This case study follows a small helical binder, 93 residues long, designed against Dopa 4,5-dioxygenase from Agaricomycetes. One to four residues change at a time, always starting from the best design so far. Nothing here is measured: the structures are computed, and each verdict on binding is a modelled one, drawn from how a structure prediction model rates the interface.

Target sequence: MAPQTDLEDVINSEIKEWHFHIYFHQNNAEELQAALELRDAVLRLRRDGAFVAVPLFRVNTGPQGPHPVGSYEIWVPSTSFASVYSYLCQNRGNLSIFVHPLTKEERKDHEIRNAWMGPSFPLDLTEVAVTRPEVPLQYPSLSTSVISE
Starting binder sequence: GSLSLDFDNIEGLIAAIKYEFSFVVDAEDLLFLMLQVLQELKENGFSAKDIKRVKKVFEAAAREMGDKKLLKIVRKAFDKAIKEARRRERRRQ

Backbone model:
Amino acid sequence: MAPQTDLEDVINSEIKEWHFHIYFHQNNAEELQAALELRDAVLRLRRDGAFVAVPLFRVNTGPQGPHPVGSYEIWVPSTSFASVYSYLCQNRGNLSIFVHPLTKEERKDHEIRNAWMGPSFPLDLTEVAVTRPEVPLQYPSLSTSVISE
Amino acid sequence: GSLSLDFDNIEGLIAAIKYEFSFVVDAEDLLFLMLQVLQELKENGFSAKDIKRVKKVFEAAAREMGDKKLLKIVRKAFDKAIKEARRRERRRQ
């Protein structure tokens, strides 16, 4: 498949939001502690204005969806991607990080449009939809019918 | 405080929410946290009674921020979740 070079298509396909997944072996107390300390550090840095990155509330203490071990997600807007990537590559220690964009093509985002910091893990892609009707809203002000008035 | 890793009981969930409040800087942060908590409440099948307790926690946070629009959004979202929980409870009877 040839790379896309049509300027309008390249500009219009800009990725706006990303997920960073932090993996840890949940039964290894040292890894669990390191993963949670990293999550807290990201929360503090967001609060203090270093970048915009939001660790999601849920921390998985075992396999969940495509993720084969313990994990949590960090939502990152494209405007903070470089700073968050830079921070994580320097501070992840031995933890593996899986990076993917958010688009309507959910399986491609995980399978093809990804990057790994550190050793990769085999993902269970059967848990990932091929496509979605909508990219999930990550800002409350852009929510669905539950929030819209 | 510490992050709760499993949300099987309401006390642990509320403690985790309050811990996360210390990192909230604006209304958008609070709403993003609320949406995620609402998902957890649904996925773990929490009762309407438990969801009302979480509603009060988020209402208090919205009041402290002094944002009337935010408070209205919080109430509407939790009222919908409470209705859904009541429907689930009726179907199980």

The target offers two kinds of surface. One is greasy, centered on the loop residue F57, with V54, L56, V59 and W75 nearby. The other is a helical face where L43 sits among charged residues: R39, D40, R44, R46 and R47. In the starting model, the binder's first two helices cover both. L13, A16 and I17 on helix 1 and L33 and V37 on helix 2 surround F57, as does F7 from the N-terminal loop. F32 reaches V54, L56, W75 and Q138. Q36 touches L56 and F57, and its side chain hydrogen-bonds to the backbone of F57. Toward the charged face, Y19 hydrogen-bonds to D40, E20 pairs with R39, F23 rests on L43 and R44, and V25 meets R47. E40 forms a salt bridge with R58.

### Variant 1: V25Q + D29Y + L35Q + V37Q

Together these changes are predicted to be damaging, so the starting design remains the best so far. Q25 still touches target R47, and Q37 still touches F57. Y29 gains contact with R46 and V54, where D29 made almost none, while residue 35 faces no steady partner either way. A likely weakness is V37Q, which sets a polar side chain against the aromatic F57, though the four changes cannot be separated.

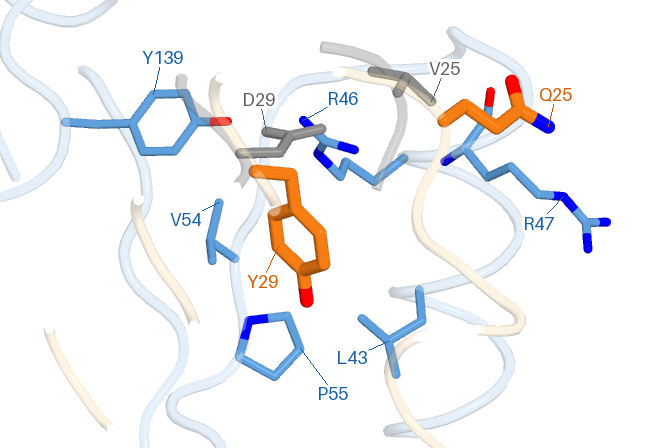
V25Q and D29Y near target residues R46, R47 and V54, with old side chains in gray, new ones in orange and target residues in blue. Here and below, any dashes link polar atoms that lie close in one sampled model; the text goes by what most predictions agree on, which may be fewer bonds.

### Variant 2: L13M + F23L + V25L + K80A

Predicted affinity falls sharply, and the set is not kept. The contacts look healthy: M13 stays on F57, L23 keeps L43 and R44 and adds R47, and L25 touches R46 as well as R47. Residue 80 on helix 4 has no steady contact before or after. One possible cost is the loss of the aromatic ring at position 23, but the contact pattern does not explain so large a drop.

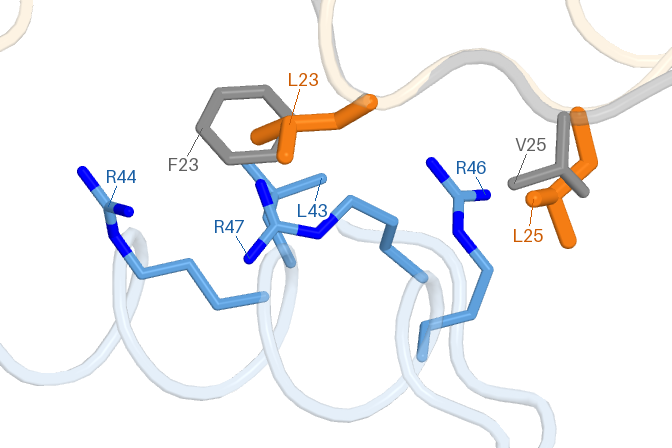
F23L and V25L beside target residues L43, R44, R46 and R47.

### Variant 3: S22Q + L31M

Computed binding is essentially unchanged, and the best design so far stays as it is. S22, on helix 1, only grazes target R47, and the longer Q22 does no more. Residue 31, on helix 2, has no steady contact with either side chain. Changes that leave the interface alone would be expected to matter little, as seen here.

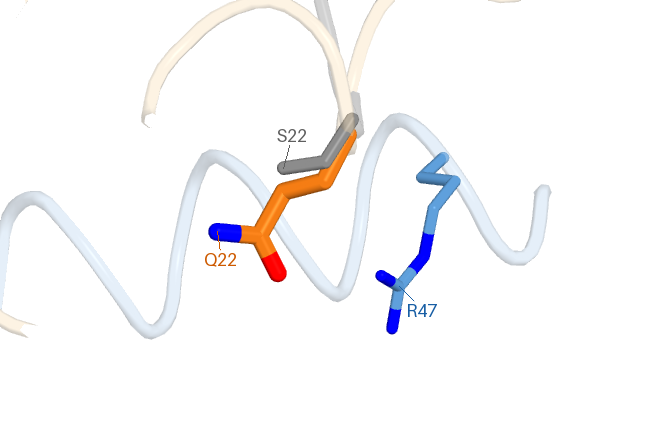
S22Q close to target residue R47.

### Variant 4: L3F + D6L + F7I + Y19D

This variant is expected to be a weaker binder and is set aside. F7 loses its place on target F57 when it becomes isoleucine, and the hydrogen bond from Y19 to D40 disappears. F3 finds no steady partner, L6 only brushes R58, and the whole pose shifts. Y19D probably hurts by bringing a negative charge toward the negative D40, but the shared result cannot be assigned to it alone.

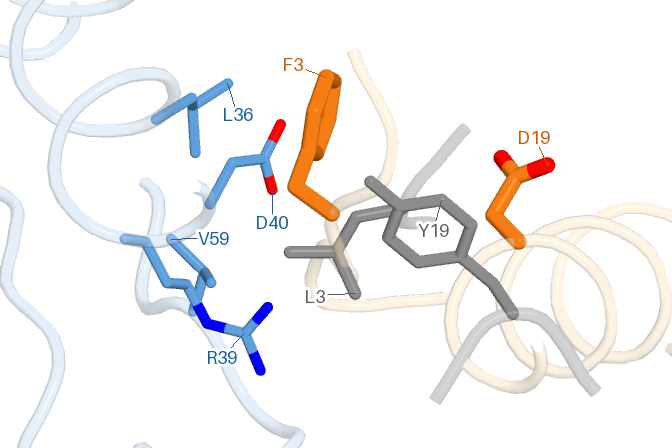
L3F and Y19D near target residues L36, R39, D40 and V59.

### Variant 5: D26H + E43F + A77N + E84R

The combination is predicted to be advantageous, and all four changes are carried forward. Only position 26, in the loop between helices 1 and 2, gains a steady contact: H26 lies against target R46, where D26 had none. E43 merely grazes R58 and F43 does not hold it; N77 and R84, on helix 4, stay clear of the target. The new contact at H26 may contribute, but no variant isolates it.

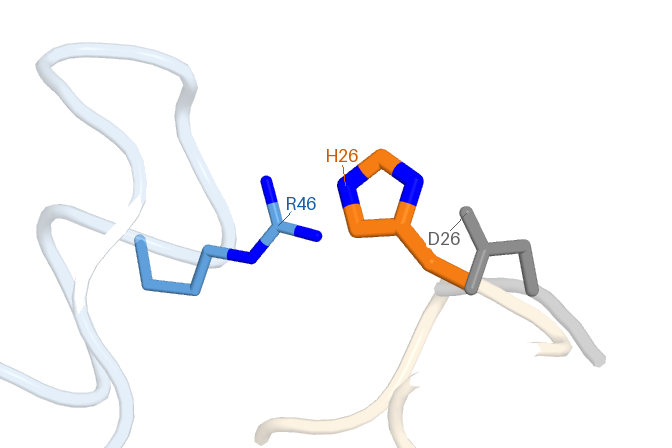
D26H beside target residue R46.

### Variant 6: L3I + F23N + V25I + L33V

Judged against the new best design, this set is predicted to destabilize the complex, and it is dropped. F23 touches target D40, L43 and R44; N23 keeps only L43 and hydrogen-bonds to R47. I3 moves from R39 to L36, while I25 stays on R47 and V33 on F57. The small polar asparagine probably covers this surface less well than phenylalanine, and the new hydrogen bond does not appear to make up for it.

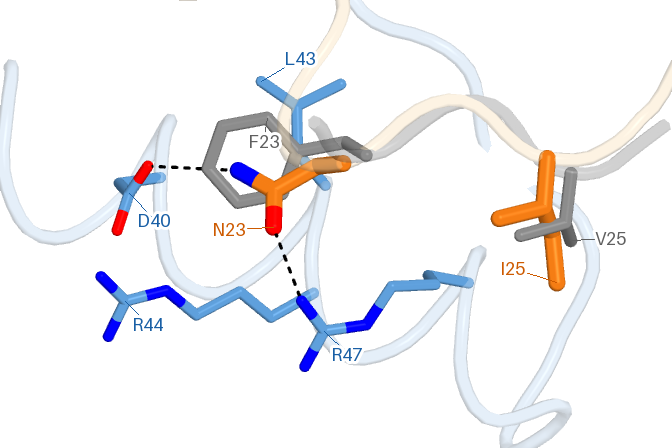
F23N and V25I near target residues D40, L43, R44 and R47.

### Variant 7: L13R + F23Y

Predicted affinity drops steeply, and the best design so far stands. The model gives no reliable placement for this variant, so its new contacts cannot be read. Before the changes, L13 sits against target F57, and F23 against D40, L43 and R44. L13R is the harsher swap on chemical grounds, since it puts a long, charged side chain where a greasy one met an aromatic ring. What F23Y adds to the loss is unknown.

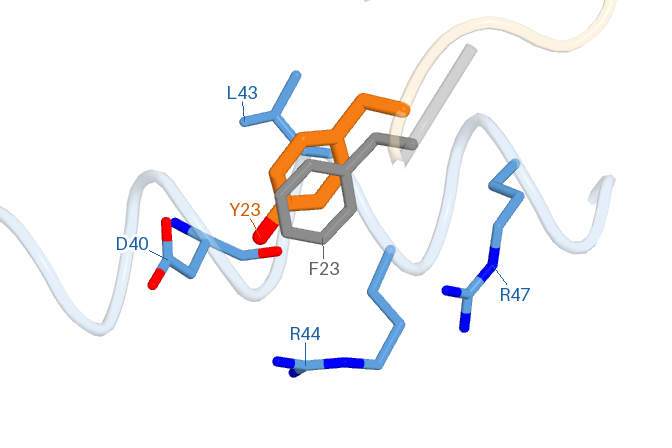
F23Y, laid onto the earlier design's pose, near target residues D40, L43, R44 and R47.

### Variant 8: Q36F + F43Y

The pair is predicted to be strongly damaging and is not adopted. F36 touches target V54, L56 and F57 but cannot make the side-chain hydrogen bond that Q36 gives to the F57 backbone. Y43 gains R58 and a hydrogen bond to Q64. Meanwhile the pose shifts, H26 leaves R46, and F32 trades L56 for Y139. The bulkier, nonpolar F36 may disturb a snug site, though F43Y could share the blame.

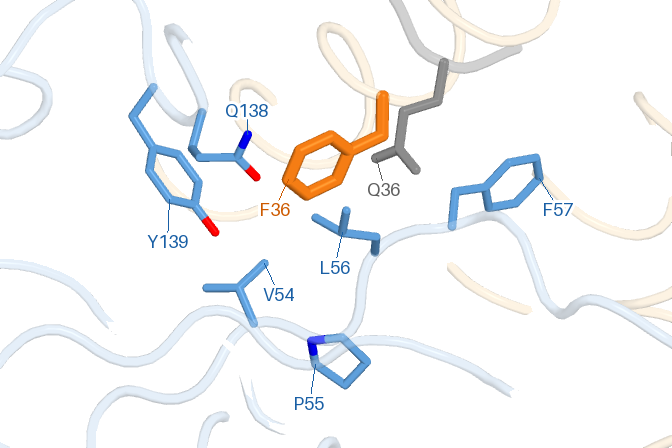
Q36F near target residues V54, L56 and F57.

### Variant 9: A16V + Y19H + F23D + F32L

Computed binding goes down by a large margin, and none of these changes is kept. With no dependable pose, only the earlier roles can be described. A16 fits against target F57, Y19 bonds to D40, F23 covers D40, L43 and R44, and F32 fills the area around V54, L56, W75 and Q138. Two aromatic rings are lost at once, a plausible reason for the collapse, but the four effects are entangled.

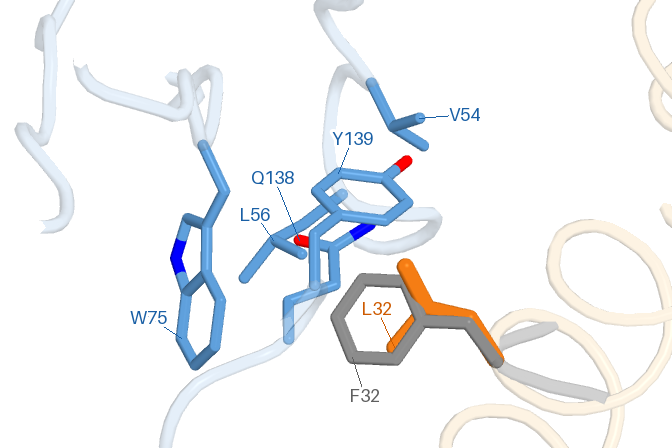
F32L, laid onto the earlier design's pose, near target residues V54, L56, W75, Q138 and Y139.

### Variant 10: L13V + E20M

This variant is expected to be a stronger binder, and both changes join the best design so far. V13 now only grazes target F57. E20 gives up its salt bridge with R39, yet M20 keeps F57 and adds L43, while L3 gains L36. The likely benefit is a nonpolar side chain at position 20 between two nonpolar neighbors, worth more here than the lost charge pair. Whether L13V helps or is merely tolerated stays open.

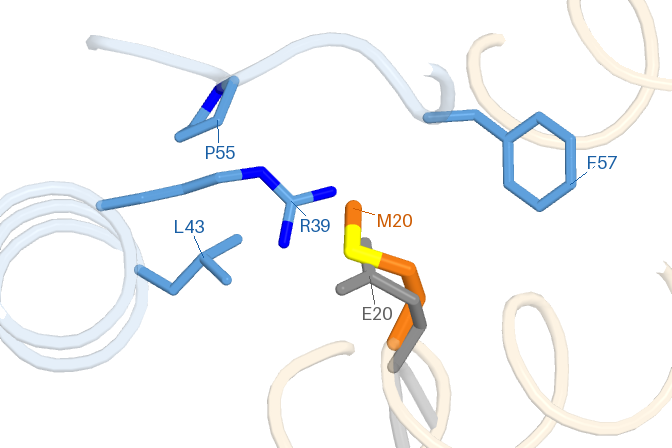
E20M near target residues R39, L43 and F57.

### Variant 11: F7L + F23W + F32M + E40M

These changes together are predicted to be highly unfavorable, and the previous best remains. L7 loses target V59, and M32 keeps W75, Q138 and Y139 but gives up V54, L56 and P140. M40 stays on F57 without the salt bridge to R58. W23 actually gains R47, while I17 loses F57. Less coverage by M32 than by F32 is a reasonable partial explanation.

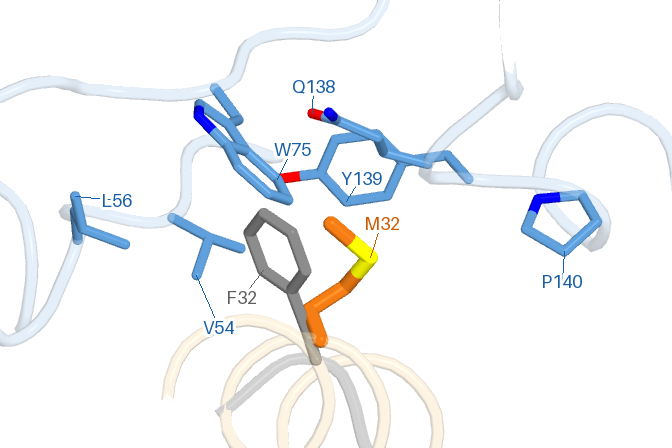
F32M near target residues V54, L56, W75, Q138, Y139 and P140.

### Variant 12: I10L + L31I

The pair is predicted to weaken binding, so neither change is retained. Residue 10 has no steady contact in either form. L31, which now rests on target P140, loses that contact as isoleucine. Nearby, E28 lets go of Y139, and so does D29, which had been hydrogen-bonded to it. The branched isoleucine may fit this edge less well than leucine, but I10L could also act from inside the binder.

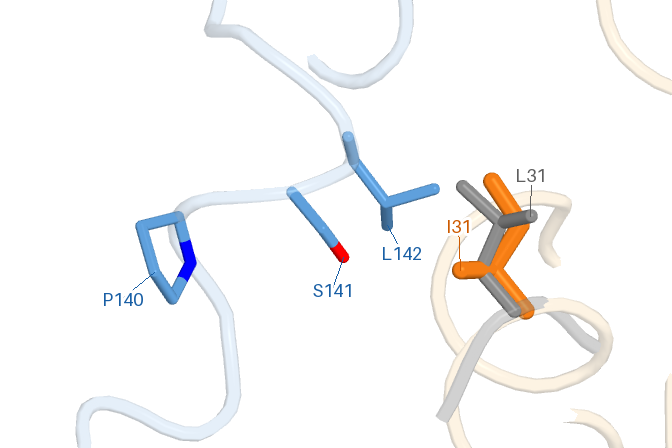
L31I near target residues P140, S141 and L142.

### Variant 13: I17A + V25T

Predicted affinity falls heavily, and the best design so far is unchanged. A17 hardly reaches target F57, which I17 covers well. T25 still touches R47, and L3 loses L36. Shrinking isoleucine to alanine probably leaves F57 less well covered; the part played by V25T is not resolved.

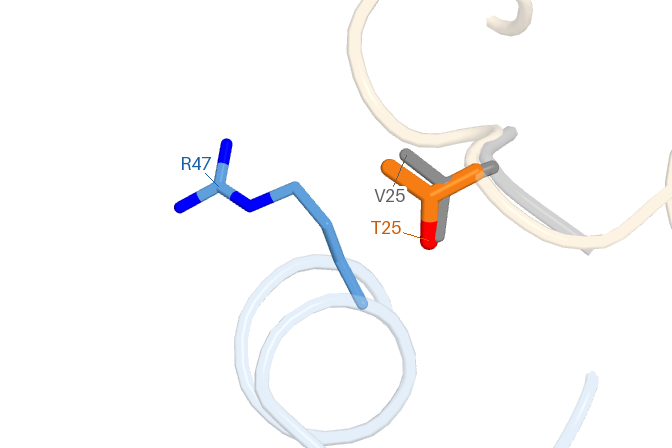
V25T beside target residue R47.

### Variant 14: A16D + M20L + F23W + D29I

The set is predicted to destabilize the complex severely and is rejected. Again the model offers no trustworthy pose. In the parent, A16 meets target F57, M20 meets L43 and F57, F23 covers D40, L43 and R44, and D29 pairs with R46 while hydrogen-bonding to Y139. A16D would place a charge against an aromatic ring, and D29I would remove one that suits an arginine. Either could matter, and the result cannot tell them apart.

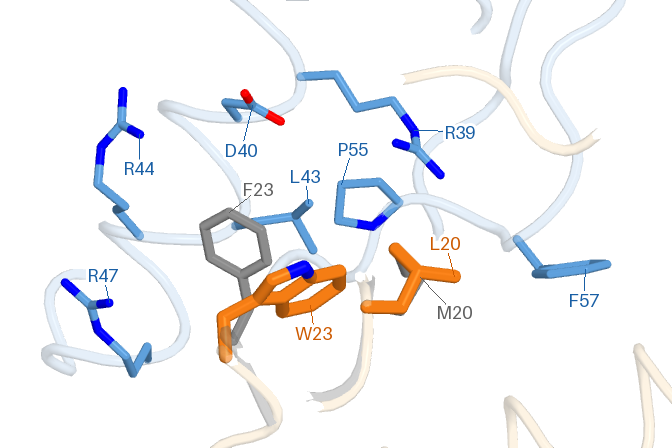
M20L and F23W, laid onto the earlier design's pose, near target residues R39, D40, L43, R44 and F57.

### Variant 15: F23Q + H26Q

Both changes together are expected to give a much weaker binder, and they are not carried forward. Q23 keeps target L43 but loses D40 and R44. Q26 holds on to R46, now through a hydrogen bond. Since position 26 keeps its partner, the loss more likely stems from replacing the broad, nonpolar F23 with a polar chain.

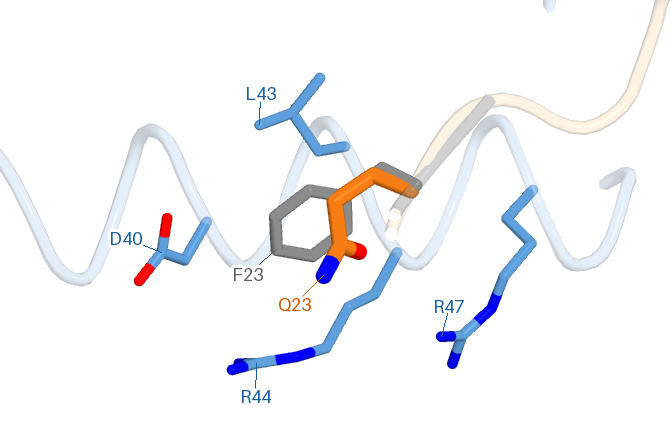
F23Q near target residues D40, L43, R44 and R47.

### Variant 16: A16M + F23V

Computed binding drops markedly, and the best design so far stays in place. M16 reaches target R39 as well as F57, while V23 keeps L43 and R44 but loses D40. Y19 shifts its packing from D40 to L43, and L3 loses L36. Valine is smaller than phenylalanine and may cover the helical face less fully, while the larger M16 may crowd its site; the two are not separated.

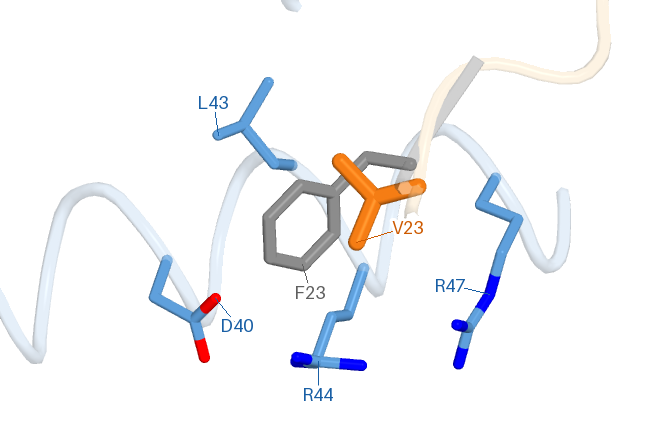
F23V near target residues D40, L43, R44 and R47.

### The final design and what the target wants

The best design overall is the starting binder with D26H + E43F + A77N + E84R and then L13V + E20M. It is predicted to bind far better than the start, with a confidently modelled interface.

Final binder sequence: GSLSLDFDNIEGVIAAIKYMFSFVVHAEDLLFLMLQVLQELKFNGFSAKDIKRVKKVFEAAAREMGDKKLLKIVRKNFDKAIKRARRRERRRQ

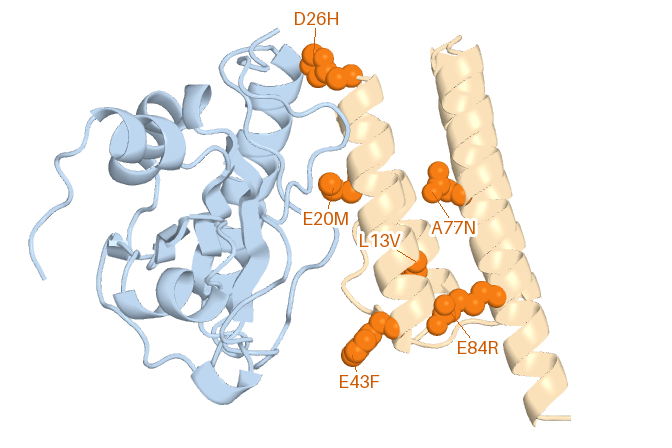
The whole final complex, with the target in pale blue, the binder in pale orange and the side chains that differ from the start as orange spheres.

The predictions favor a binder that surrounds target F57 with nonpolar side chains. I17, L33 and V37 do this, with small A16 close by; every variant that replaces A16 scores far worse, though always alongside a change at F23. Position 20 appears to suit methionine, which touches both F57 and L43. Q36 is best left able to hydrogen-bond to the F57 backbone, and F32 to spread across V54, L56, W75 and the Q138 to P140 loop.

On the helical face, phenylalanine at position 23 is the safest choice. Leucine, valine, asparagine, glutamine, aspartate, tyrosine and tryptophan all appear only in variants that score worse, though never alone. Y19 suits D40, D29 suits R46 and Y139, and E40 suits R58. V25 is also best kept, since none of its replacements appears in an improved variant.

What to avoid, on this evidence, is charge facing F57 from helix 1, a negative side chain facing D40, and trimming the large nonpolar residues that cover the site. Gaining a contact is no guarantee: several variants add one and are still predicted to bind worse. Because most changes were tested in groups, these are leanings rather than proven rules for single residues.